Edits to a Minibinder Against a Bacterial DUF892 Family Protein

The target was a bacterial protein of the DUF892 family: MPRGKLTEEQVRAFAEEHLNYEYQMLLATAVELSNPGLVQHIKNSLLESFTIHLRALIDFIWEAQKLREDDAVASDFFSSPDKWFQVQPNFPAALEPARSRTGKEVAHLTYTRLDVTADAKRWHIVDMANALTAALVVFAKNADPACLGDALAALKKA

The starting design was a minibinder of 63 residues: MTKAEELKRFLEIMEEKGGIIVDENGEDPNGINIKYDPDKIEENLKSPFVKILKEQLEEELKK

Here is the predicted structure of the unmutated complex.
Amino acid sequence: MPRGKLTEEQVRAFAEEHLNYEYQMLLATAVELSNPGLVQHIKNSLLESFTIHLRALIDFIWEAQKLREDDAVASDFFSSPDKWFQVQPNFPAALEPARSRTGKEVAHLTYTRLDVTADAKRWHIVDMANALTAALVVFAKNADPACLGDALAALKKA
Amino acid sequence: MTKAEELKRFLEIMEEKGGIIVDENGEDPNGINIKYDPDKIEENLKSPFVKILKEQLEEELKK
Repeated sequence: MPRGKLTEEQVRAFAEEHLNYEYQMLLATAVELSNPGLVQHIKNSLLESFTIHLRALIDFIWEAQKLREDDAVASDFFSSPDKWFQVQPNFPAALEPARSRTGKEVAHLTYTRLDVTADAKRWHIVDMANALTAALVVFAKNADPACLGDALAALKKA
Repeated sequence: MTKAEELKRFLEIMEEKGGIIVDENGEDPNGINIKYDPDKIEENLKSPFVKILKEQLEEELKK
């Protein structure tokens, strides 16, 4: 359903289930990546899941370059988009690898994978989770309570 | 492992070793290595991310 056709109640229901899910999965996957006893394919799966949820939240906060009419974005949770843009944090350097690497190249089999540097193969999980969480705290504290509802309750109190 | 035990393990790593770097570069071609970032201990312990996980641990311990 396009953004312009949603009621406030529908936006709230979306946030309470789906936005909240994305953040809870980011937390859970980051925590599980610290487990030294995991076999390699589980570690690979956890890293991939972490990056999927991280990228979804990045695109929510800083909007994808090609915004689709059914994409949910942070500015939808304000009486006007300008109210979000007034408080939106700058895109943090710590998240640049997640934006540059988790696009089509992670989900697609391309020869550009041969160009991935050794540094780009090192994922600073806690740095990225910290940077995203800091931005999501700003969003949760400033969003219209009628639109956000109970979503991200812990972040409102941070 | 319980959720509380997982959270405690993670928070101990943050406090003692400072961070988690998942390194795809390894001698095992199918392996992912976990490395740490001790220069980040102070920064990470102050972060909202770690504070949220500490609150989750407190909630799990009440169950």

Every structure and binding outcome described here was computed rather than measured. In the starting complex, the binder's first strand paired with a target strand through backbone hydrogen bonds to W123 and I125, and the following loop reached target K121. The binder's first helix lay against target V31, S34 and V126, its second approached D127 and N130, and its third covered a surface including L27, T133 and L155. Each mutant was made from, and compared with, the best design so far, called the baseline.

1. I20L produced essentially unaltered predicted binding. In the binder's first strand, leucine kept the backbone hydrogen bond to target I125 and the packing against S34 and I125, while trading V126 for L33. Either hydrophobic shape apparently fitted. The starting design remained the baseline.

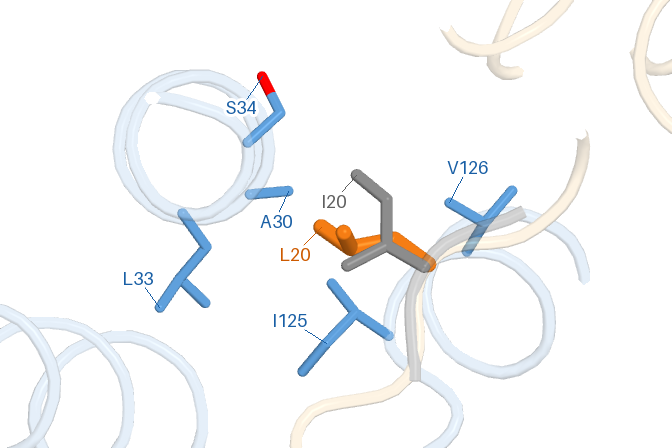
I20L is shown near target L33, S34, I125 and V126, with the old side chain gray, the new one orange and target residues blue. Dashes in these pictures mark polar contacts in a single prediction; the text goes by what most predictions agree on, which may be fewer bonds.

2. Owing to E24Y, N25D, D28G and N30D together, the modelled complex weakened. All lay in the loop after the first strand. Tyrosine kept contact with target L47 but lost the salt bridge to R101, the backbone bond to K121 and the packing against K121 and W123. Binder D25 lost the hydrogen bond to target A118. Positions 28 and 30 had scarcely reached the target, so the losses at 24 and 25 seemed the likelier cause.

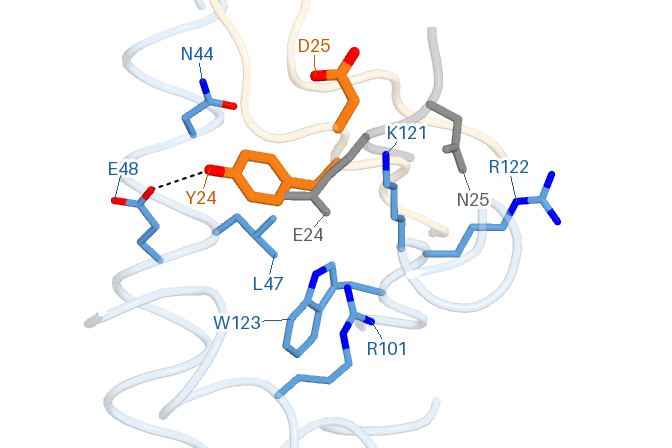
E24Y and N25D are shown near target L47, R101, K121 and W123.

3. When N25Q, I32L, P48Y and F49R were put into the binder, predicted affinity fell sharply. No reliable binding arrangement emerged. In the third helix, F49 had rested against target L27, V126, A129, N130 and T133. A charged arginine may have suited that largely nonpolar patch poorly, although its effect was not isolated.

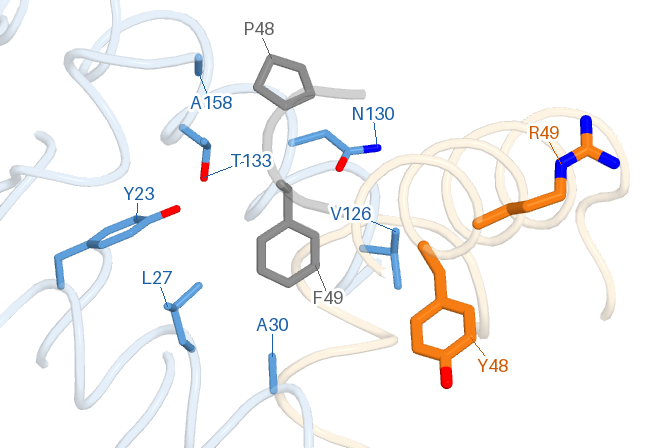
F49R and P48Y are laid onto the baseline pose near target L27, V126, N130 and T133.

4. Relative to the baseline, E6W was predicted to bind far worse. This first-helix edit removed a negative charge near target E32 and added packing against V31. However, binder R9 lost its hydrogen bonds to target V31 and S34, and binder N44 lost contact with target V126. The bulky ring may have disturbed the seating of the helix.

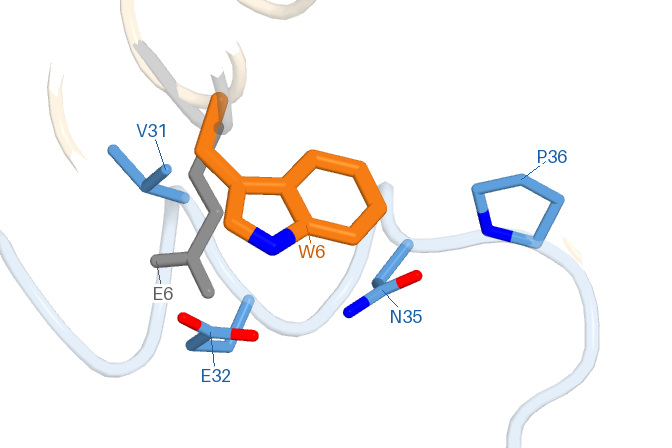
E6W is shown beside target V31, E32, N35 and P36.

5. What I13M, E24T, I32L and L53R produced was much weaker predicted binding. Binder M13 still met target S34, and L32 gained packing against target K43 and L47. The shorter T24 retained hydrogen bonding to target K121 but lost its packing and the R101 salt bridge. In the third helix, R53 kept target L27 but lost V31, while binder R9 again lost its hydrogen bonds. These scattered losses probably outweighed the gain.

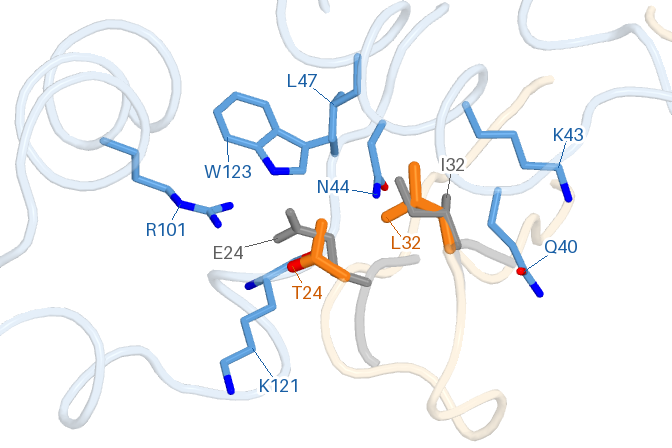
I32L and E24T are shown among target K43, N44, L47, R101 and K121.

6. Owing to F49L, the modelled complex strengthened. Leucine kept the third helix against target A129, N130 and T133, while giving up L27 and V126. Elsewhere, the backbones of binder D23 and E24 gained hydrogen bonds to target K43 and Q40, and binder R9 met target P36, although some strand and loop contacts disappeared. The smaller hydrophobic side chain may have let the whole binder settle more favorably. This mutant became the baseline.

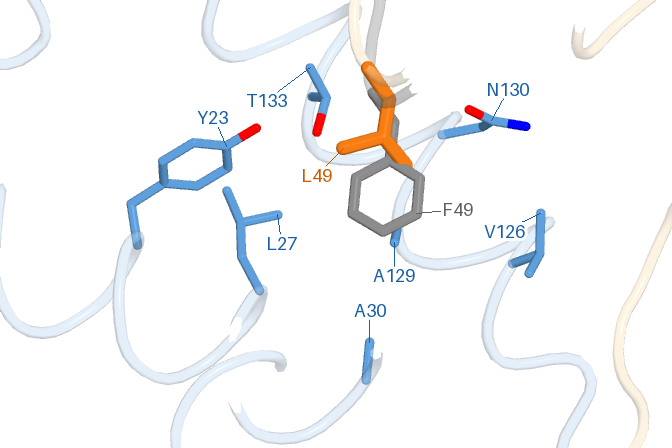
F49L is shown near target L27, V126, A129, N130 and T133.

7. When G26R, E27D, N44P and L49M were introduced, computed affinity fell steeply. Neither edited loop residue held a lasting target contact, and methionine regained target L27 and V126 while losing T133. Binder P44 lost the hydrogen bond to target N130. Proline, which lacks a backbone amide hydrogen, could also have distorted the second helix, but no single edit could be blamed.

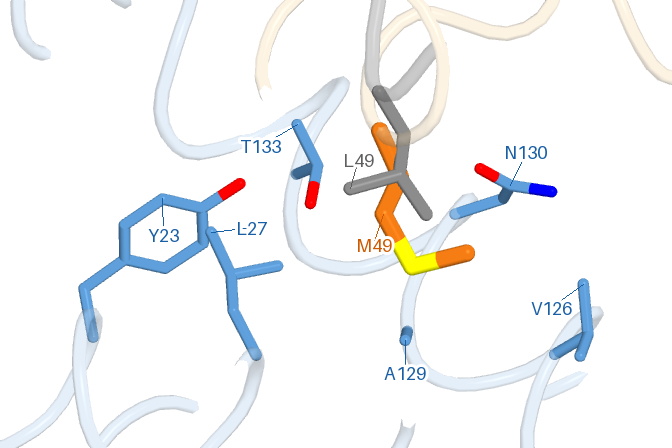
L49M is shown near target L27, V126, N130 and T133.

8. Relative to the baseline, the mutant carrying F10H, G26Q, I34T and Q56W was expected to bind far worse. The binder shifted. In its first helix, histidine kept target V31 and hydrogen-bonded to S34, but lost A30 and V126. Binder T34 lost its packing against target S34, binder Q26 made no stable contact, and W56 exchanged a hydrogen bond to target Q24 for packing against L27 and A28. Reduced hydrophobic coverage at binder position 10 was one plausible contributor.

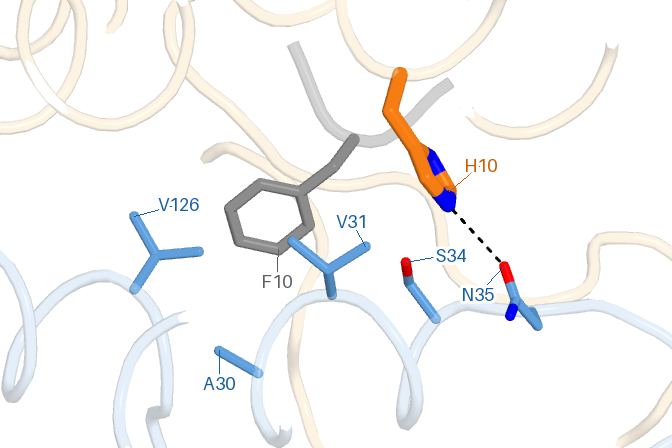
F10H is shown beside target A30, V31, S34 and V126.

9. F10E produced much weaker predicted binding. The binder adopted a different pose, with glutamate touching target V31 and lying near the likewise negative E32. Phenylalanine had bridged target A30, V31, S34 and V126, so this single edit suggested that the patch favored a large nonpolar group over a charge.

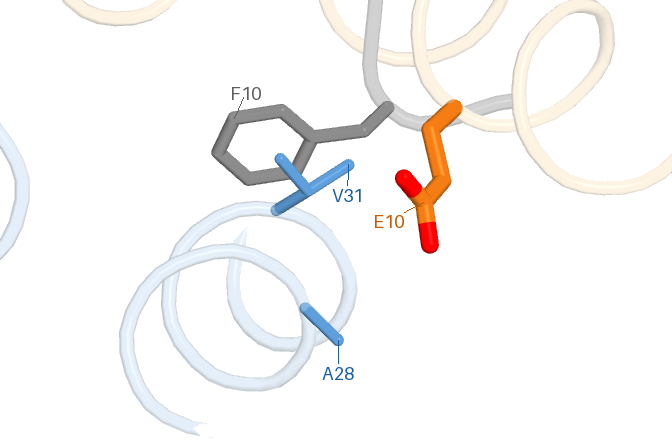
F10E is shown near target A28 and V31, with the old binder laid onto the new pose.

10. With E6N, the modelled complex stayed about as strong as before. Asparagine replaced the like-charge pairing with target E32 by a hydrogen bond. Since neither this edit nor tryptophan had helped, that repulsion was probably a minor cost. The baseline kept E6.

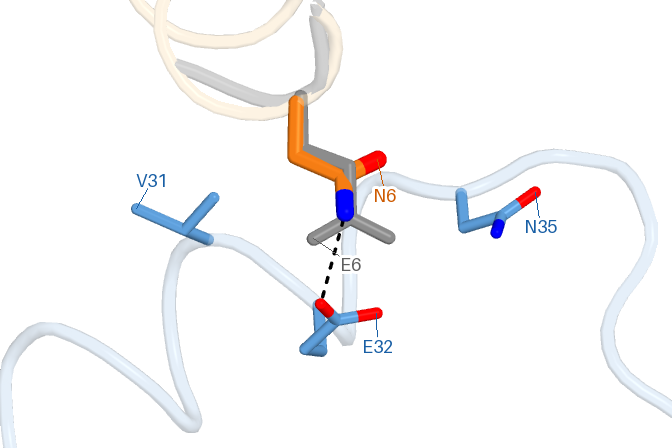
E6N is shown beside target V31, E32 and N35.

11. When I20V was put into the binder, predicted affinity fell. Valine preserved the backbone bond to target I125 and touched S34, but no longer packed against I125 or V126. Binder R9 and E24 also lost contacts. Isoleucine and leucine had both packed against target I125, suggesting that valine, one carbon smaller, had too little reach.

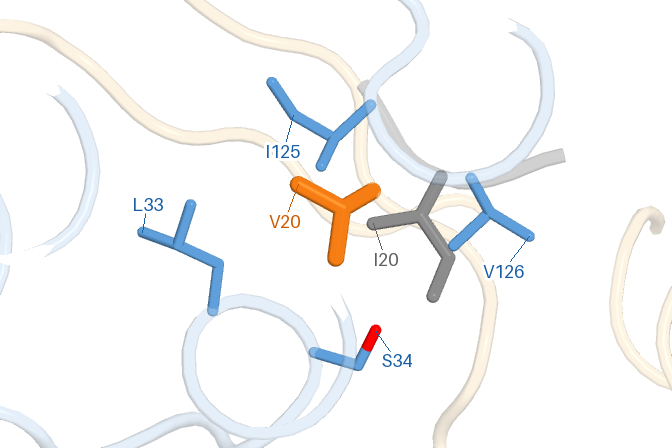
I20V is shown near target L33, S34, I125 and V126.

12. Relative to the baseline, the mutant with N25Q, G26S, N44S and I52T was predicted to bind far worse. It could not be placed on the target with confidence. Loop positions 25 and 26 had only grazed the surface, whereas binder N44 had bonded to target N130 and binder I52 had covered target A154 and L155. Smaller polar replacements may have served those two sites poorly.

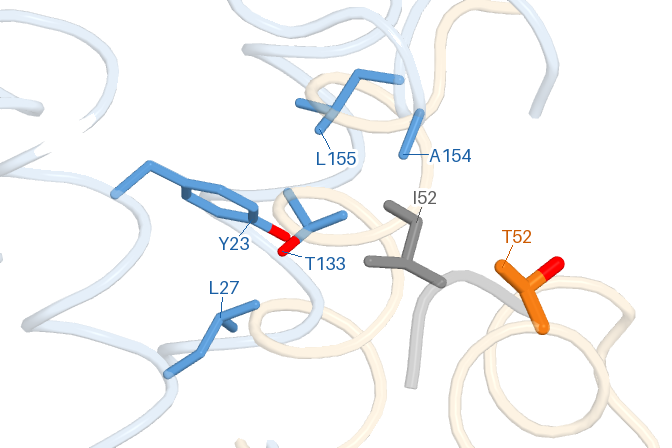
I52T is laid onto the baseline pose near target Y23, A154 and L155.

13. What I21M, E24D, N25S and L49Q produced was far weaker computed binding. The new contacts were too uncertain to interpret. Binder I21 had lain against target R122 and H124, while binder N25 had made little contact. Shortening binder E24 might have broken its bridge to target R101, and glutamine put a polar group where leucine had met target A129 and T133, but these effects could not be separated.

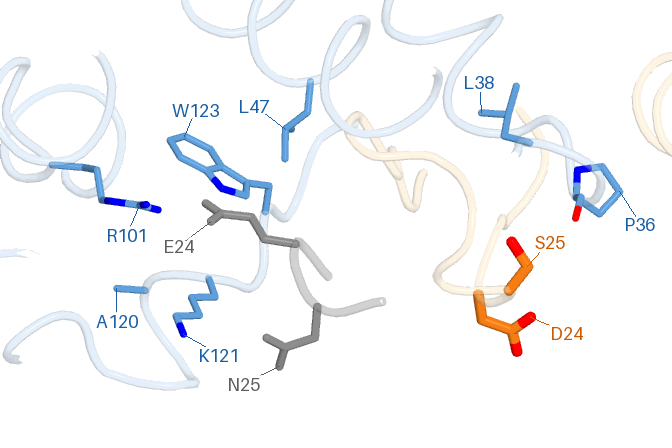
E24D and N25S are laid onto the baseline pose near target L47, R101, K121 and W123.

14. Owing to F10L, N44E, L49A and E55K, the modelled complex weakened greatly. No dependable pose was found. The edits shrank two hydrophobic side chains, one facing target V31 and the other T133, and put a charge on the hydrogen-bond partner of target N130. Binder E55 had only brushed target A154. All three helices may therefore have loosened together.

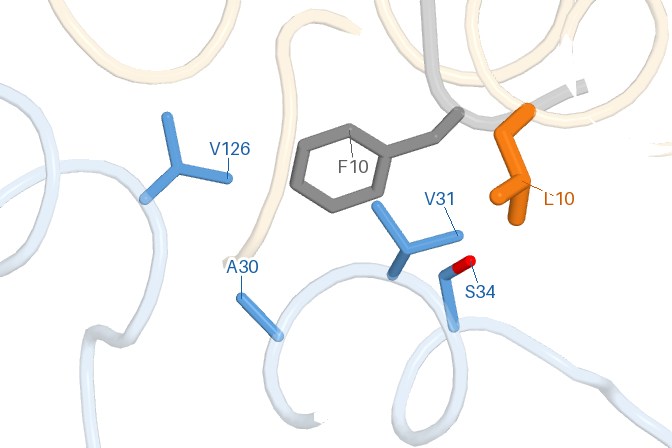
F10L is laid onto the baseline pose near target A30, V31, S34 and V126.

15. When G19D, I20L, E24Q and D28P were introduced, predicted affinity rose. In the first strand, where glycine had hardly reached the target, aspartate hydrogen-bonded to target H124 and the backbone of V126 and D127, despite the negative charge of D127. Binder L20 packed against target L33, S34 and I125. Binder Q24 lost the salt bridge to target R101 but preserved contacts with L47, K121 and W123, and binder P28 made no lasting contact. The new bonds from D19 offered a plausible explanation, although that edit was never tested alone. All four edits entered the baseline.

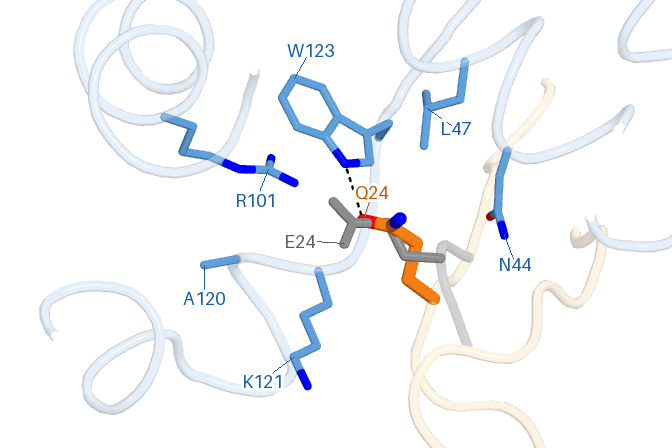
E24Q is shown among target L47, R101, K121 and W123.

16. Relative to the new baseline, K17Y was predicted to bind about the same. Neither side chain at this first-helix position steadily engaged the target, and the contact changes elsewhere apparently mattered little. The baseline kept K17.

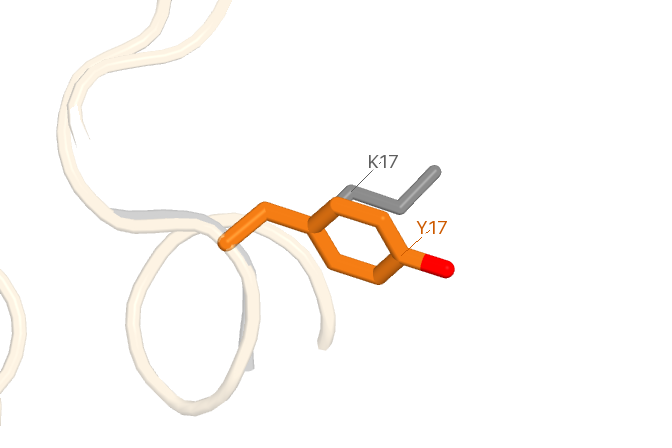
K17Y is shown with no target residue close enough to be drawn.

17. E6P, F10L, D23K and L53K produced much weaker predicted binding. The binder's placement became uncertain. Lysine at binder position 23 reversed the charge that had paired with target R122. Proline could have strained the first helix beside target N35, leucine removed the ring covering A30, V31 and V126, and binder K53 brought a charge near target L27. Any of these might have contributed.

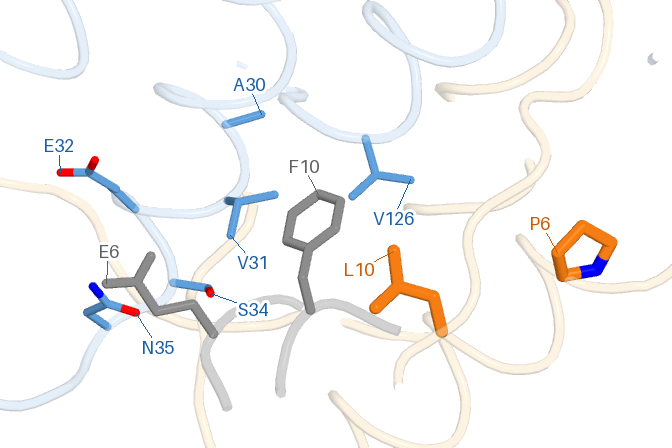
F10L and E6P are laid onto the baseline pose near target V31, E32, N35 and V126.

18. Owing to N44Y, the modelled complex weakened severely. No well-defined pose remained. In the binder's second helix, asparagine had hydrogen-bonded to target N130, and tyrosine was probably too large to take its place. Proline, serine and glutamate had also appeared here only in much poorer mutants, consistent with a preference for the compact amide.

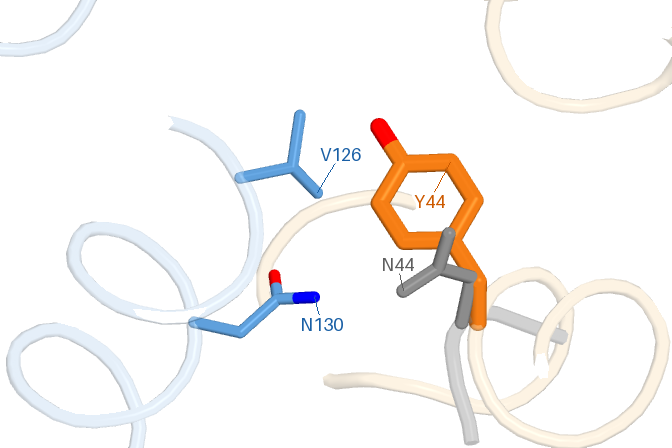
N44Y is shown beside target V126 and N130.

The best design was mutant 15, which carried G19D, I20L, E24Q, D28P and F49L and was predicted to bind far better than the start, with a confidently modelled interface: MTKAEELKRFLEIMEEKGDLIVDQNGEPPNGINIKYDPDKIEENLKSPLVKILKEQLEEELKK

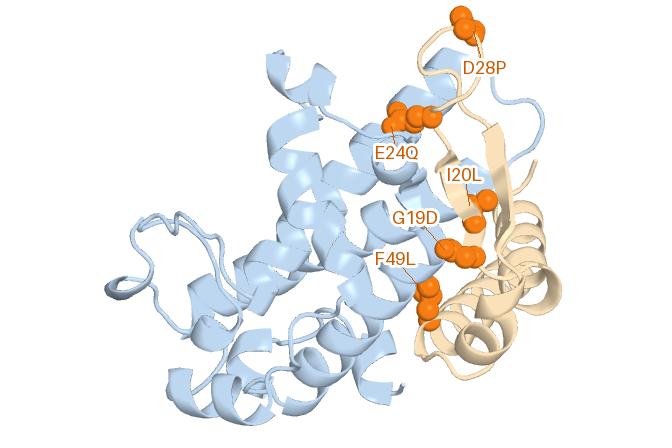
The final complex is shown with the target pale blue, the binder pale orange and side chains that differ from the start as orange spheres.

Overall, the predictions favored a binder strand paired with target W123 and I125, with leucine or isoleucine at binder position 20. In the best design, binder D19 bonded around target H124, binder V22 packed against target L33 and L47, and binder D23 paired with target R122. Glutamate and glutamine at binder position 24 both reached target L47, K121 and W123, suggesting that fit mattered more there than charge.

On the binder's helices, the predictions favored phenylalanine at 10 against target V31 and V126, asparagine at 44 for target N130, and leucine over phenylalanine at 49 against target A129 and T133. They argued against tryptophan at binder position 6, a negative charge at 10, the smaller valine at 20 and tyrosine at 44. Proline in the helices, polar replacements at 49 and 52, and charge reversal at 23 also looked unfavorable, although these were tried only alongside other edits.